Mutations in an antibody Fv modelled against a Streptomyces CdiI C-terminal domain-containing protein

The antibody Fv covers a surface of its target, a CdiI C-terminal domain-containing protein from Streptomyces, where strands expose a cluster of phenylalanines and an isoleucine. Around this nonpolar patch lie the target's N-terminus and loops rich in aspartate, glutamate and asparagine. All structures and binding effects described here are computed, and none is measured.

Target sequence: MDLSFWTLAYYSRSWERALRELEASENSTSCLISSITDPETANFIFCWPIYREGEAVHVQNSIIFLDGLEEEFNPQEPWRYVEARSLVDEDGNQISEWSTTISEVRRFRESIGGQ

Starting Fv: VH: QVQLQQSGPRLVRPSQTLSLTCAISGDSITKRHVIWNWIRQSPSRGLEWLGYTVLNGGWLNDYAVSVKSRITVNPDTSRNQFTLQLNSVTPEDTALYYCARFRPTQSFQYWGQGTLVTVSS VL: QSALTQPASVSGSPGQSITISCTGTSSDIGGFNLVSWYQQHPDKAPKVLLYYVNQRASGVSSRFSGSKSGNTASLTISGLQAEDQADYHCSSYAGNNTAVFGGGTKLTVL

The predicted pose of the binder on its target:
């Protein structure tokens, strides 16, 4: 987690907001920014896409490419940049994934700030 | 499947330009979310990242501070390859040079075979 | 250029476990979860073992595992085998789309 642009408190607020997106529907997608530097000079933002399917929640490692976006990058809504879930990349390599439950996600969200 | 094939001279004289080519097969240089890199290795410095080119909205480059004033990495989409040029070489640039493909989810999974370049008079 | 610190050499006997450390700063290992490990046999290109700190590359034995604490990443090889004798390199993302490598560790088996 890089702290040159965002403070720990900023990461915590961003994560709490992103995790709330998963509670809105049983089939939803969100994204946690895992490390961010100044978007005006960076080419990449590092993130954890999060895919909810009922009670199951799947988390992957990814990058948001900042160049070539049709709109200015909005770090307040990182889930807008997440692609559909896939278990393999374009070369047929497995994409690393962790699984948990929405109950565990809710516990985590409450532990990092609640509000 | 993806293969990176390197070519270029193995002996370069001091003050000249080192030029290497990395030809890509089984993949496209314009593939989304991949970064095309040059890395070198020497007994004194180990593995040293040098720079990259990537297509993301346009061709972007970045280079290691240690070589930034002397290095250029260029794509050649018509030949599906990319090149390294390192100007004004000295014996300290003697190394085994690799090209490598980086992806965030797989890191440097594909490497070229390596080209040992000697810089000496 | 910023180098990651690895021990120059480690050794172990067949069947033992060994750990190779990789120490950087808050600007690389401490700042990002993009740590990778490579195995390199003589006259071969490096082969990725682990990426994202602890994710094994396809086809890599579960005897290879990784972890990170603060600014130090670790590669652990359990059940040492003769073919594990090689050089091991760590790498980390270092911000501004750059990567740094460690100096490498030579592992000797017996």
């Amino acid at each position: 987690m890089d702290l040159s642009f965002w403070t720990l408190a900023y990461y915590s607020r961003s994560w709490e907001r992103a995790l709330r997106e998963l509670e809105a529907s049983e089939n939803s997608t969100s994204c946690l920014i895992s490390s961010i530097t100044d978007p005006e000079t960076a080419n990449f933002i590092f993130c954890w896409p999060i895919y909810r399917e009922g009670e199951a929640v799947h988390v992957q490692n990814s990058i948001i490419f900042l160049d070539g976006l049709e709109e200015e990058f909005n770090p307040q809504e990182p889930w807008r940049y997440v692609e559909a879930r896939s278990l393999v990349d374009e070369d047929g390599n497995q994409i690393s994934e962790w699984s948990t439950t929405i109950s565990e996600v809710r516990r985590f969200r409450e532990s990092i700030g609640g509000q | 499947q993806v293969q990176l094939q390197q070519s270029g001279p193995r002996l370069v004289r001091p003050s000249q330009t080192l030029s290497l080519t990395c030809a890509i097969s089984g993949d496209s240089i314009t593939k989304r979310h991949v970064i095309w890199n040059w890395i070198r290795q020497s007994p004194s410095r180990g593995l040293e990242w040098l720079g990259y080119t990537v297509l993301n909205g346009g061709w972007l480059n970045d280079y290691a501070v240690s070589v930034k004033s002397r290095i250029t990495v260029n794509p050649d989409t018509s030949r599906n390859q990319f090149t390294l040029q390192l100007n004004s070489v000295t014996p300290e640039d003697t190394a085994l040079y690799y090209c490598a493909r980086f992806r965030p989810t797989q890191s440097f999974q594909y490497w070229g075979q390596g080209t040992l370049v000697t810089v000496s008079s | 250029q910023s180098a990651l610190t690895q021990p120059a050499s480690v050794s172990g006997s067949p069947g033992q476990s060994i750990t190779i450390s990789c120490t950087g700063t808050s600007s690389d290992i401490g700042g990002f979860n993009l740590v990778s490990w490579y195995q390199q046999h003589p006259d071969k290109a490096p082969k990725v073992l682990l990426y994202y700190v602890n994710q094994r590359a396809s086809g890599v034995s579960s005897r290879f595992s990784g972890s990170k604490s603060g600014n130090t990443a670790s590669l652990t090889i359990s059940g040492l085998q003769a073919e594990d004798q090689a050089d091991y390199h760590c790498s980390s993302y270092a911000g501004n789309n750059t990567a740094v490598f460690g100096g490498g560790t030579k592992l000797t088996v017996l």

Residues are numbered sequentially along each chain, not by an antibody scheme. Each variant is made from and compared with the parent, the best design up to that point.

(1) Heavy-chain Y52H and N56V are combined with light-chain N97T, and predicted affinity falls. In the parent's CDR-H2, Tyr52 hydrogen-bonds to target Asn43, while Asn56 lies against target Phe65 and Asp67 and bonds to the Asp67 backbone. Light-chain Asn97, in CDR-L3, rests on target Asn43 and Phe44. The variant cannot be placed reliably on the target, so its contacts are unknown. A valine side chain cannot hydrogen-bond, which may contribute, but no single mutation can be blamed. The parent is retained.

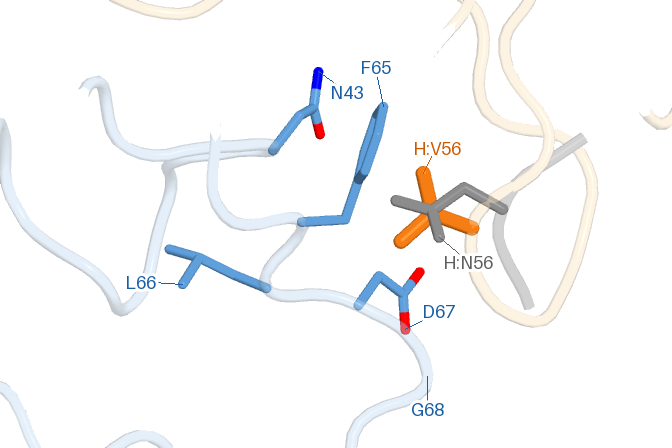
Heavy-chain N56V, with the old side chain in gray, the new one in orange, and target residues including Asn43, Phe65 and Asp67 in blue. The close-ups each come from a single predicted structure, whose polar contacts are dashed; the text follows the consensus of the predictions, so the two can differ.

(2) Heavy-chain R103Y, in CDR-H3, leaves computed binding about the same. The arginine lies against target Asp89 and forms a salt bridge with target Asp91, whereas tyrosine keeps only the Asp89 contact. This salt bridge appears dispensable, perhaps because heavy-chain Lys31 and Arg101 also pair with the same aspartate. The mutation is not carried forward.

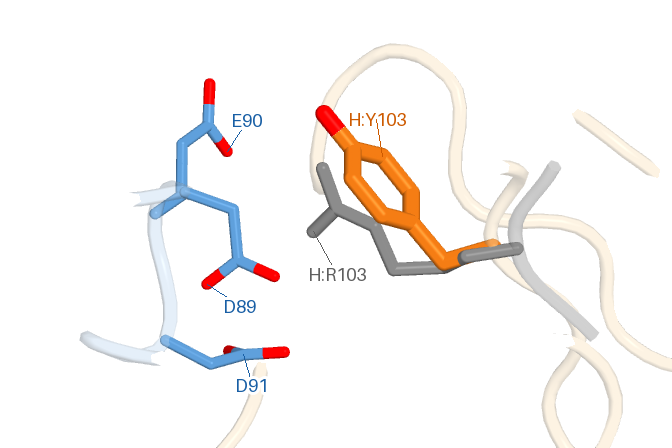
Heavy-chain R103Y beside target Asp89, Glu90 and Asp91.

(3) With heavy-chain Y52R and light-chain Y52N and N97H, predicted affinity is essentially unchanged. Heavy-chain Arg52 preserves the hydrogen bond to target Asn43 and reaches target Phe44, while light-chain residue 52, in CDR-L2, moves from target Asn61 to Ser96. Light-chain His97 leaves target Asn43 for a broader site comprising Ser35, Ile36, Thr37, Phe44 and Phe46, where it hydrogen-bonds to Ser35 and the Phe44 backbone. The Fv also shifts on the target, gaining some contacts and losing others, including the salt bridge from heavy-chain Arg32 to target Glu83. Gains and losses may cancel, and the parent stays.

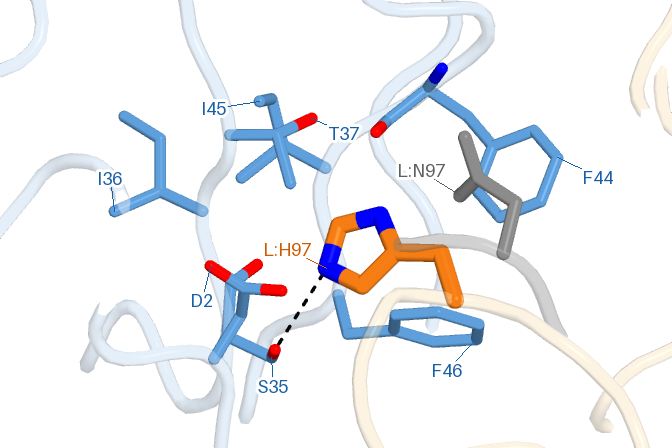
Light-chain N97H, with the old binder laid onto the new pose, near target Ser35, Ile36, Thr37, Phe44 and Phe46.

(4) Heavy-chain K31H and H33V, both in CDR-H1, are together neither favored nor disfavored by the calculation. Heavy-chain residue 31 exchanges a salt bridge with target Asp91 for packing and a hydrogen bond with target Glu90. Heavy-chain Val33 touches target Phe65, as the histidine did. The acidic loop seems to accept a different polar partner, and a small aliphatic group may suffice beside the aromatic ring. Neither mutation is kept.

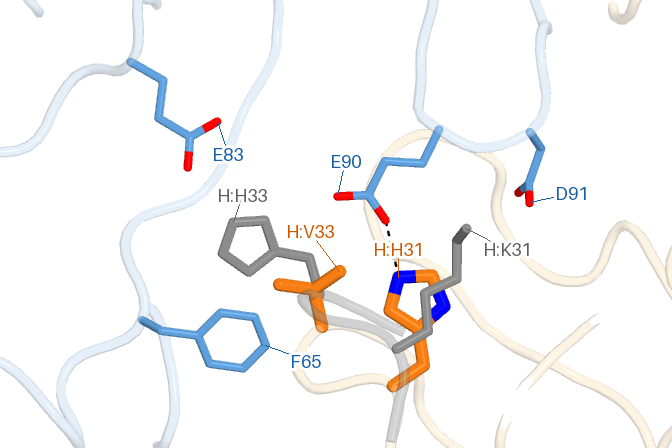
Heavy-chain K31H and H33V with target Phe65, Glu83, Glu90 and Asp91.

(5) Light-chain F32W and Q55S produce no clear change in predicted affinity. In CDR-L1, tryptophan retains the phenylalanine's contacts with target Ser35 and Phe46 but not Asp2. In CDR-L2, serine still hydrogen-bonds to target Ser96, without the packing of the longer glutamine. Elsewhere, heavy-chain Tyr52 gains contact with target Phe44, and the light-chain Gly31 backbone loses its bond to target Ser35. The larger ring brings no evident benefit in this combination, and the parent stands.

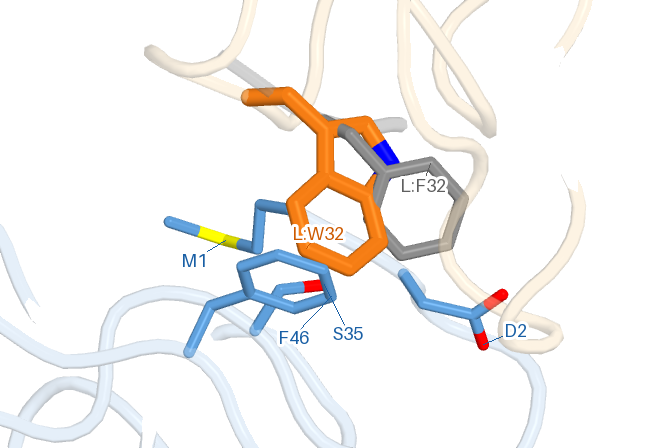
Light-chain F32W near target Met1, Asp2, Ser35 and Phe46.

(6) Light-chain Y52F and Q55L are introduced in CDR-L2, and computed binding holds roughly level. Light-chain Phe52 lies against target Asn61 as the tyrosine did, and light-chain Leu55 keeps contact with target Ser96 while giving up the hydrogen bond. Heavy-chain Lys31 also loses its salt bridge with target Asp91, and heavy-chain Asn56 its bond to the target Asp67 backbone. The polar groups at these light-chain positions therefore seem to contribute little. The variant is set aside.

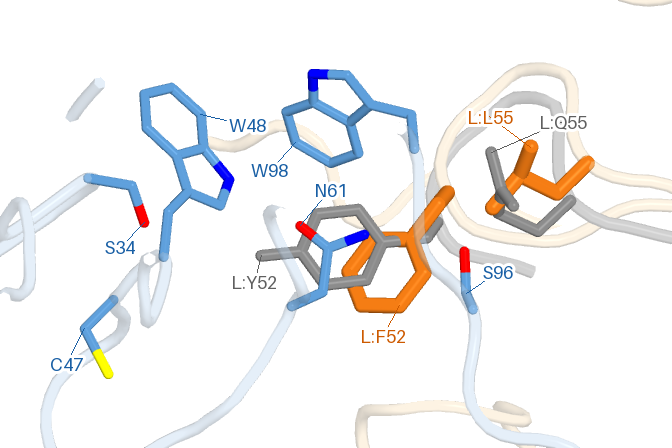
Light-chain Q55L and Y52F with target residues including Trp48, Asn61, Ser96 and Trp98.

(7) A variant carrying heavy-chain H33R and Q106L and light-chain N97D has about the same predicted affinity as the parent. Heavy-chain Arg33 stays on target Phe65 and adds a salt bridge with target Glu83, and Leu106 in CDR-H3 takes over the glutamine's contact with target Asn93. Light-chain Asp97 remains against target Asn43 and Phe44, extends to Ala42, and hydrogen-bonds to the side chain and backbone of Asn43. The added polar contacts may only repay the cost of stripping water from charged groups. The parent is unchanged.

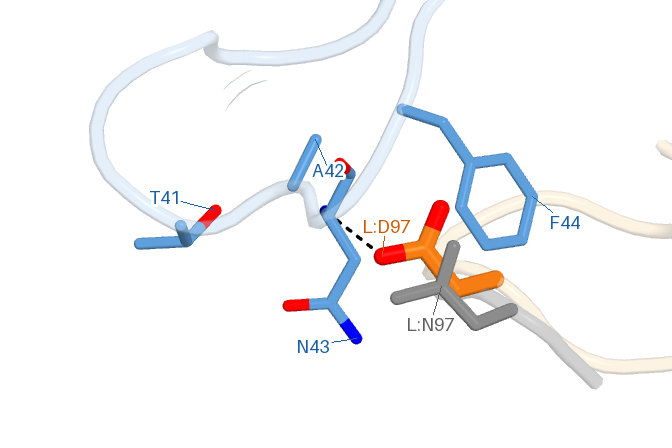
Light-chain N97D beside target Thr41, Ala42, Asn43 and Phe44.

(8) Light-chain G31R, Y52Q and Q55N are made together, and computed binding goes down sharply. In the parent, the backbone of Gly31 in CDR-L1 hydrogen-bonds to target Ser35 and to the backbone of target Met1 and Asp2. Light-chain Tyr52 and Gln55 meet target Asn61 and Ser96, respectively. No dependable arrangement of the variant complex emerges. Since light-chain positions 52 and 55 tolerate other substitutions, a bulky arginine at a close backbone approach is the likeliest cause, although it is not tested alone. None of these mutations is kept.

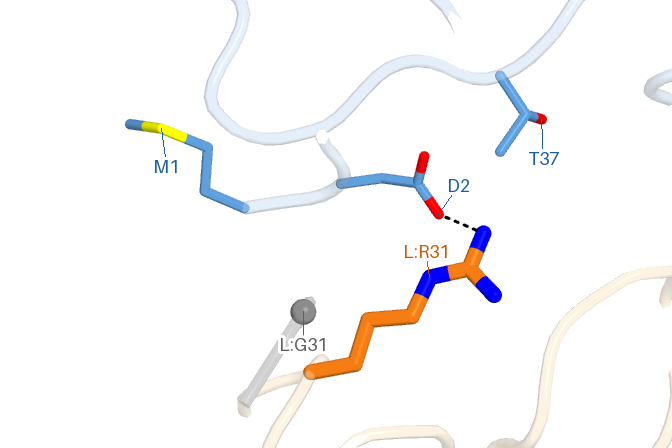
Light-chain G31R near target Met1, Asp2 and Thr37.

(9) Heavy-chain G57S is paired with light-chain N97D, and predicted affinity rises. Gly57 in CDR-H2 only grazes target Asp67 and Gly68, whereas serine settles against Asp67 and hydrogen-bonds to it through both backbone and hydroxyl. Nearby, heavy-chain Asn56 gains a bond to the same aspartate, and heavy-chain Tyr52 and Val54 reach target Phe44 and Phe65, respectively. Light-chain Asp97 makes no persistent contact in this model, although the asparagine touched target Asn43 and Phe44. Hydrogen-bond donors gathered around the target carboxylate plausibly explain the gain, but the serine's effect is not isolated. This variant becomes the parent, with both mutations.

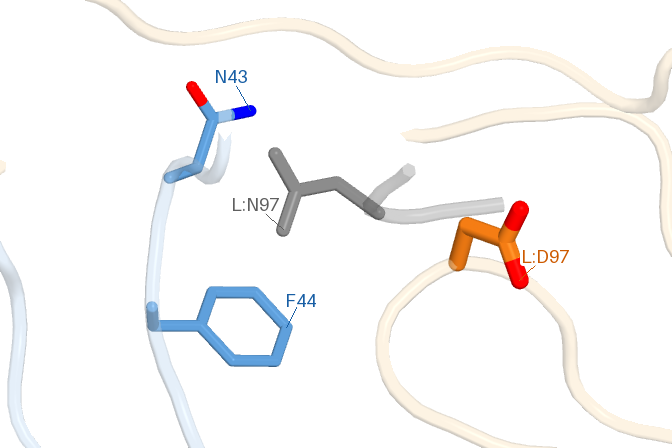
Light-chain N97D with target Asn43 and Phe44.

(10) The combination of heavy-chain P104L with light-chain L34Y and Q55V is favored by the calculation. Leu104 in CDR-H3 contacts target Ser62 and Ile63, as the proline did. Tyr34 in CDR-L1 keeps target Phe46 but loses Asn61, and light-chain Val55 gives up the hydrogen bond and most of the contact with target Ser96. These direct contacts do not explain the improvement. Small loop adjustments may contribute, since the heavy-chain Gly58 backbone now bonds to target Asp67 and heavy-chain Thr105 meets target Asp89, though heavy-chain Gln106 loses a bond to that residue. All three mutations pass into the new parent.

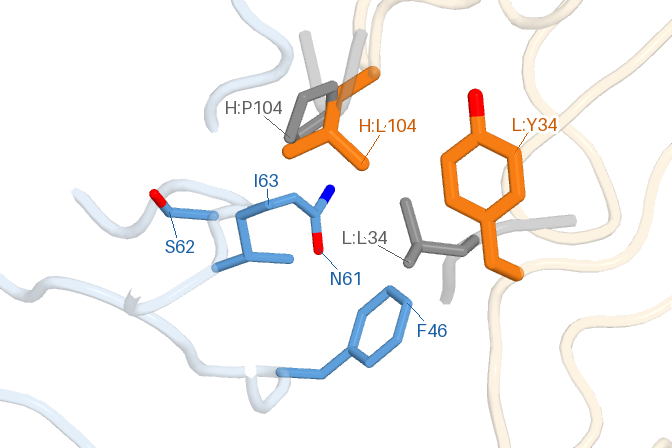
Heavy-chain P104L and light-chain L34Y with target Phe46, Asn61, Ser62 and Ile63.

(11) With heavy-chain Y52M and L60R and light-chain D97L, predicted affinity falls steeply. Heavy-chain Met52 lacks the tyrosine's hydrogen bond to target Asn43. Leu60 in CDR-H2 lies against target Asn43, Phe65 and Asp67; arginine instead hydrogen-bonds to Asn43 and forms a salt bridge with Asp67, leaving Phe65. Light-chain Asp97, which in this parent's model does bond to the backbone of target Asn43 and Phe44, gives way to a leucine that touches only Phe44. Heavy-chain Asn56 and Gly58 also lose bonds to target Asp67. The new salt bridge apparently cannot offset these combined losses, and the parent is retained.

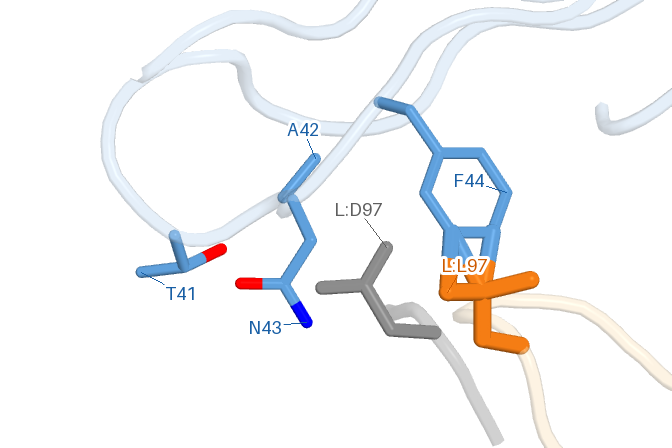
Light-chain D97L beside target Thr41, Ala42, Asn43 and Phe44.

(12) Heavy-chain L60K alone is strongly disfavored by the calculation. Lysine keeps the leucine's contacts with target Asn43 and Asp67 but loses target Phe65, and it forms no salt bridge. New contacts from light-chain Tyr52 to target Trp48 and Trp98 do not compensate. Both lysine here and arginine in variant 11 abandon the phenylalanine, which suggests that this position needs nonpolar packing despite the nearby negative charge. Leucine stays.

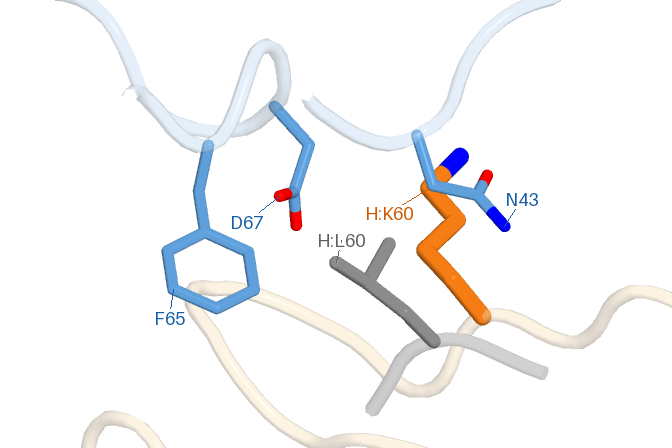
Heavy-chain L60K with target Asn43, Phe65 and Asp67.

(13) Heavy-chain I35F is made in CDR-H1, and computed binding goes up. Isoleucine reaches only target Phe44, whereas phenylalanine spans target Phe44, Ile63 and Phe65. The larger aromatic side chain probably fills the space over the nonpolar strands more completely, outweighing a lost contact between heavy-chain Arg103 and target Asp89. As the only mutation, it can be credited with the gain, and it joins the parent.

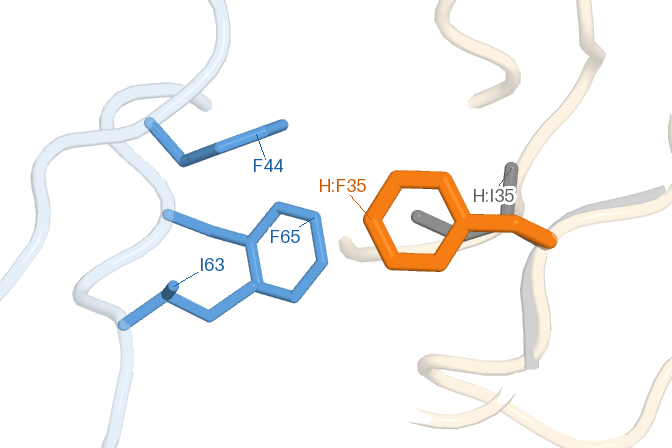
Heavy-chain I35F with target Phe44, Ile63 and Phe65.

(14) Light-chain F32S makes little difference to predicted affinity. The phenylalanine rests on target Met1 and Ser35, while serine scarcely reaches Met1. Light-chain Ser27 gains a backbone hydrogen bond with target Met1 and light-chain Asn33 meets target Trp48, but heavy-chain Ser57 and Gly58 lose some contact with target Asp67. Together with variant 5, this suggests that side-chain size matters little at light-chain position 32. The mutation is not adopted.

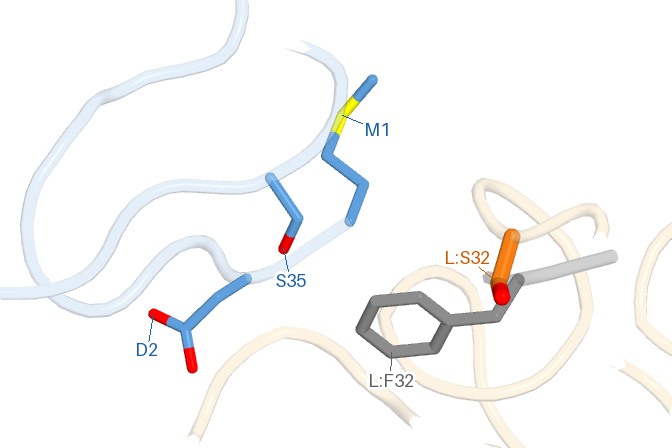
Light-chain F32S near target Met1, Asp2 and Ser35.

The best design overall is variant 13, which carries heavy-chain I35F, G57S and P104L and light-chain L34Y, Q55V and N97D. Its predicted affinity is far above that of the starting Fv, and its interface is modelled with confidence.

Final Fv: VH: QVQLQQSGPRLVRPSQTLSLTCAISGDSITKRHVFWNWIRQSPSRGLEWLGYTVLNSGWLNDYAVSVKSRITVNPDTSRNQFTLQLNSVTPEDTALYYCARFRLTQSFQYWGQGTLVTVSS VL: QSALTQPASVSGSPGQSITISCTGTSSDIGGFNYVSWYQQHPDKAPKVLLYYVNVRASGVSSRFSGSKSGNTASLTISGLQAEDQADYHCSSYAGNDTAVFGGGTKLTVL

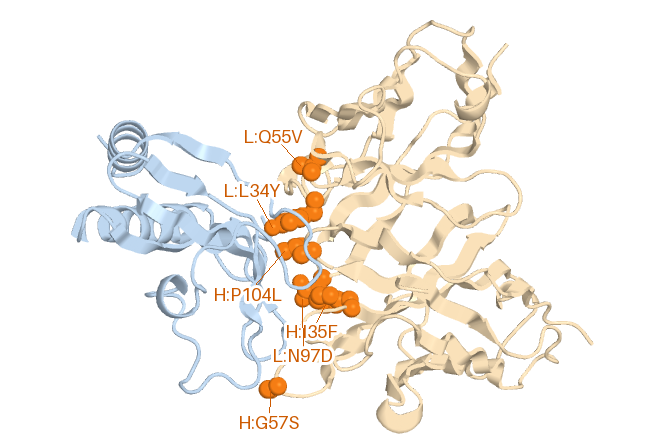
The whole final complex, with the target in pale blue, the Fv in pale orange, and side chains that differ from the start as orange spheres.

The predictions favor a binder that covers target Phe44, Ile63 and Phe65 with nonpolar side chains. The clearest evidence, from single mutations, supports an aromatic ring at heavy-chain position 35 and leucine at heavy-chain position 60. Light-chain Tyr34 and Tyr93 extend this cover to target Phe46, although the former is favored only as part of a set with heavy-chain Leu104 and light-chain Val55.

Around that patch, the favored design offers hydrogen bonds to target Asp67 from heavy-chain Asn56, Ser57 and the Gly58 backbone, and to target Asn43 from heavy-chain Tyr52. Basic residues at heavy-chain positions 31, 101 and 103 face target Asp91, but the charge at either 31 or 103 can be removed with little computed effect. Light-chain positions 32, 52 and 55 accept varied side chains. The predictions argue against a positive charge at heavy-chain position 60 and, less directly, against a bulky residue at light-chain position 31 or simultaneous disruption of the polar contacts around target Asn43 and Asp67. An added salt bridge or hydrogen bond does not by itself ensure higher predicted affinity.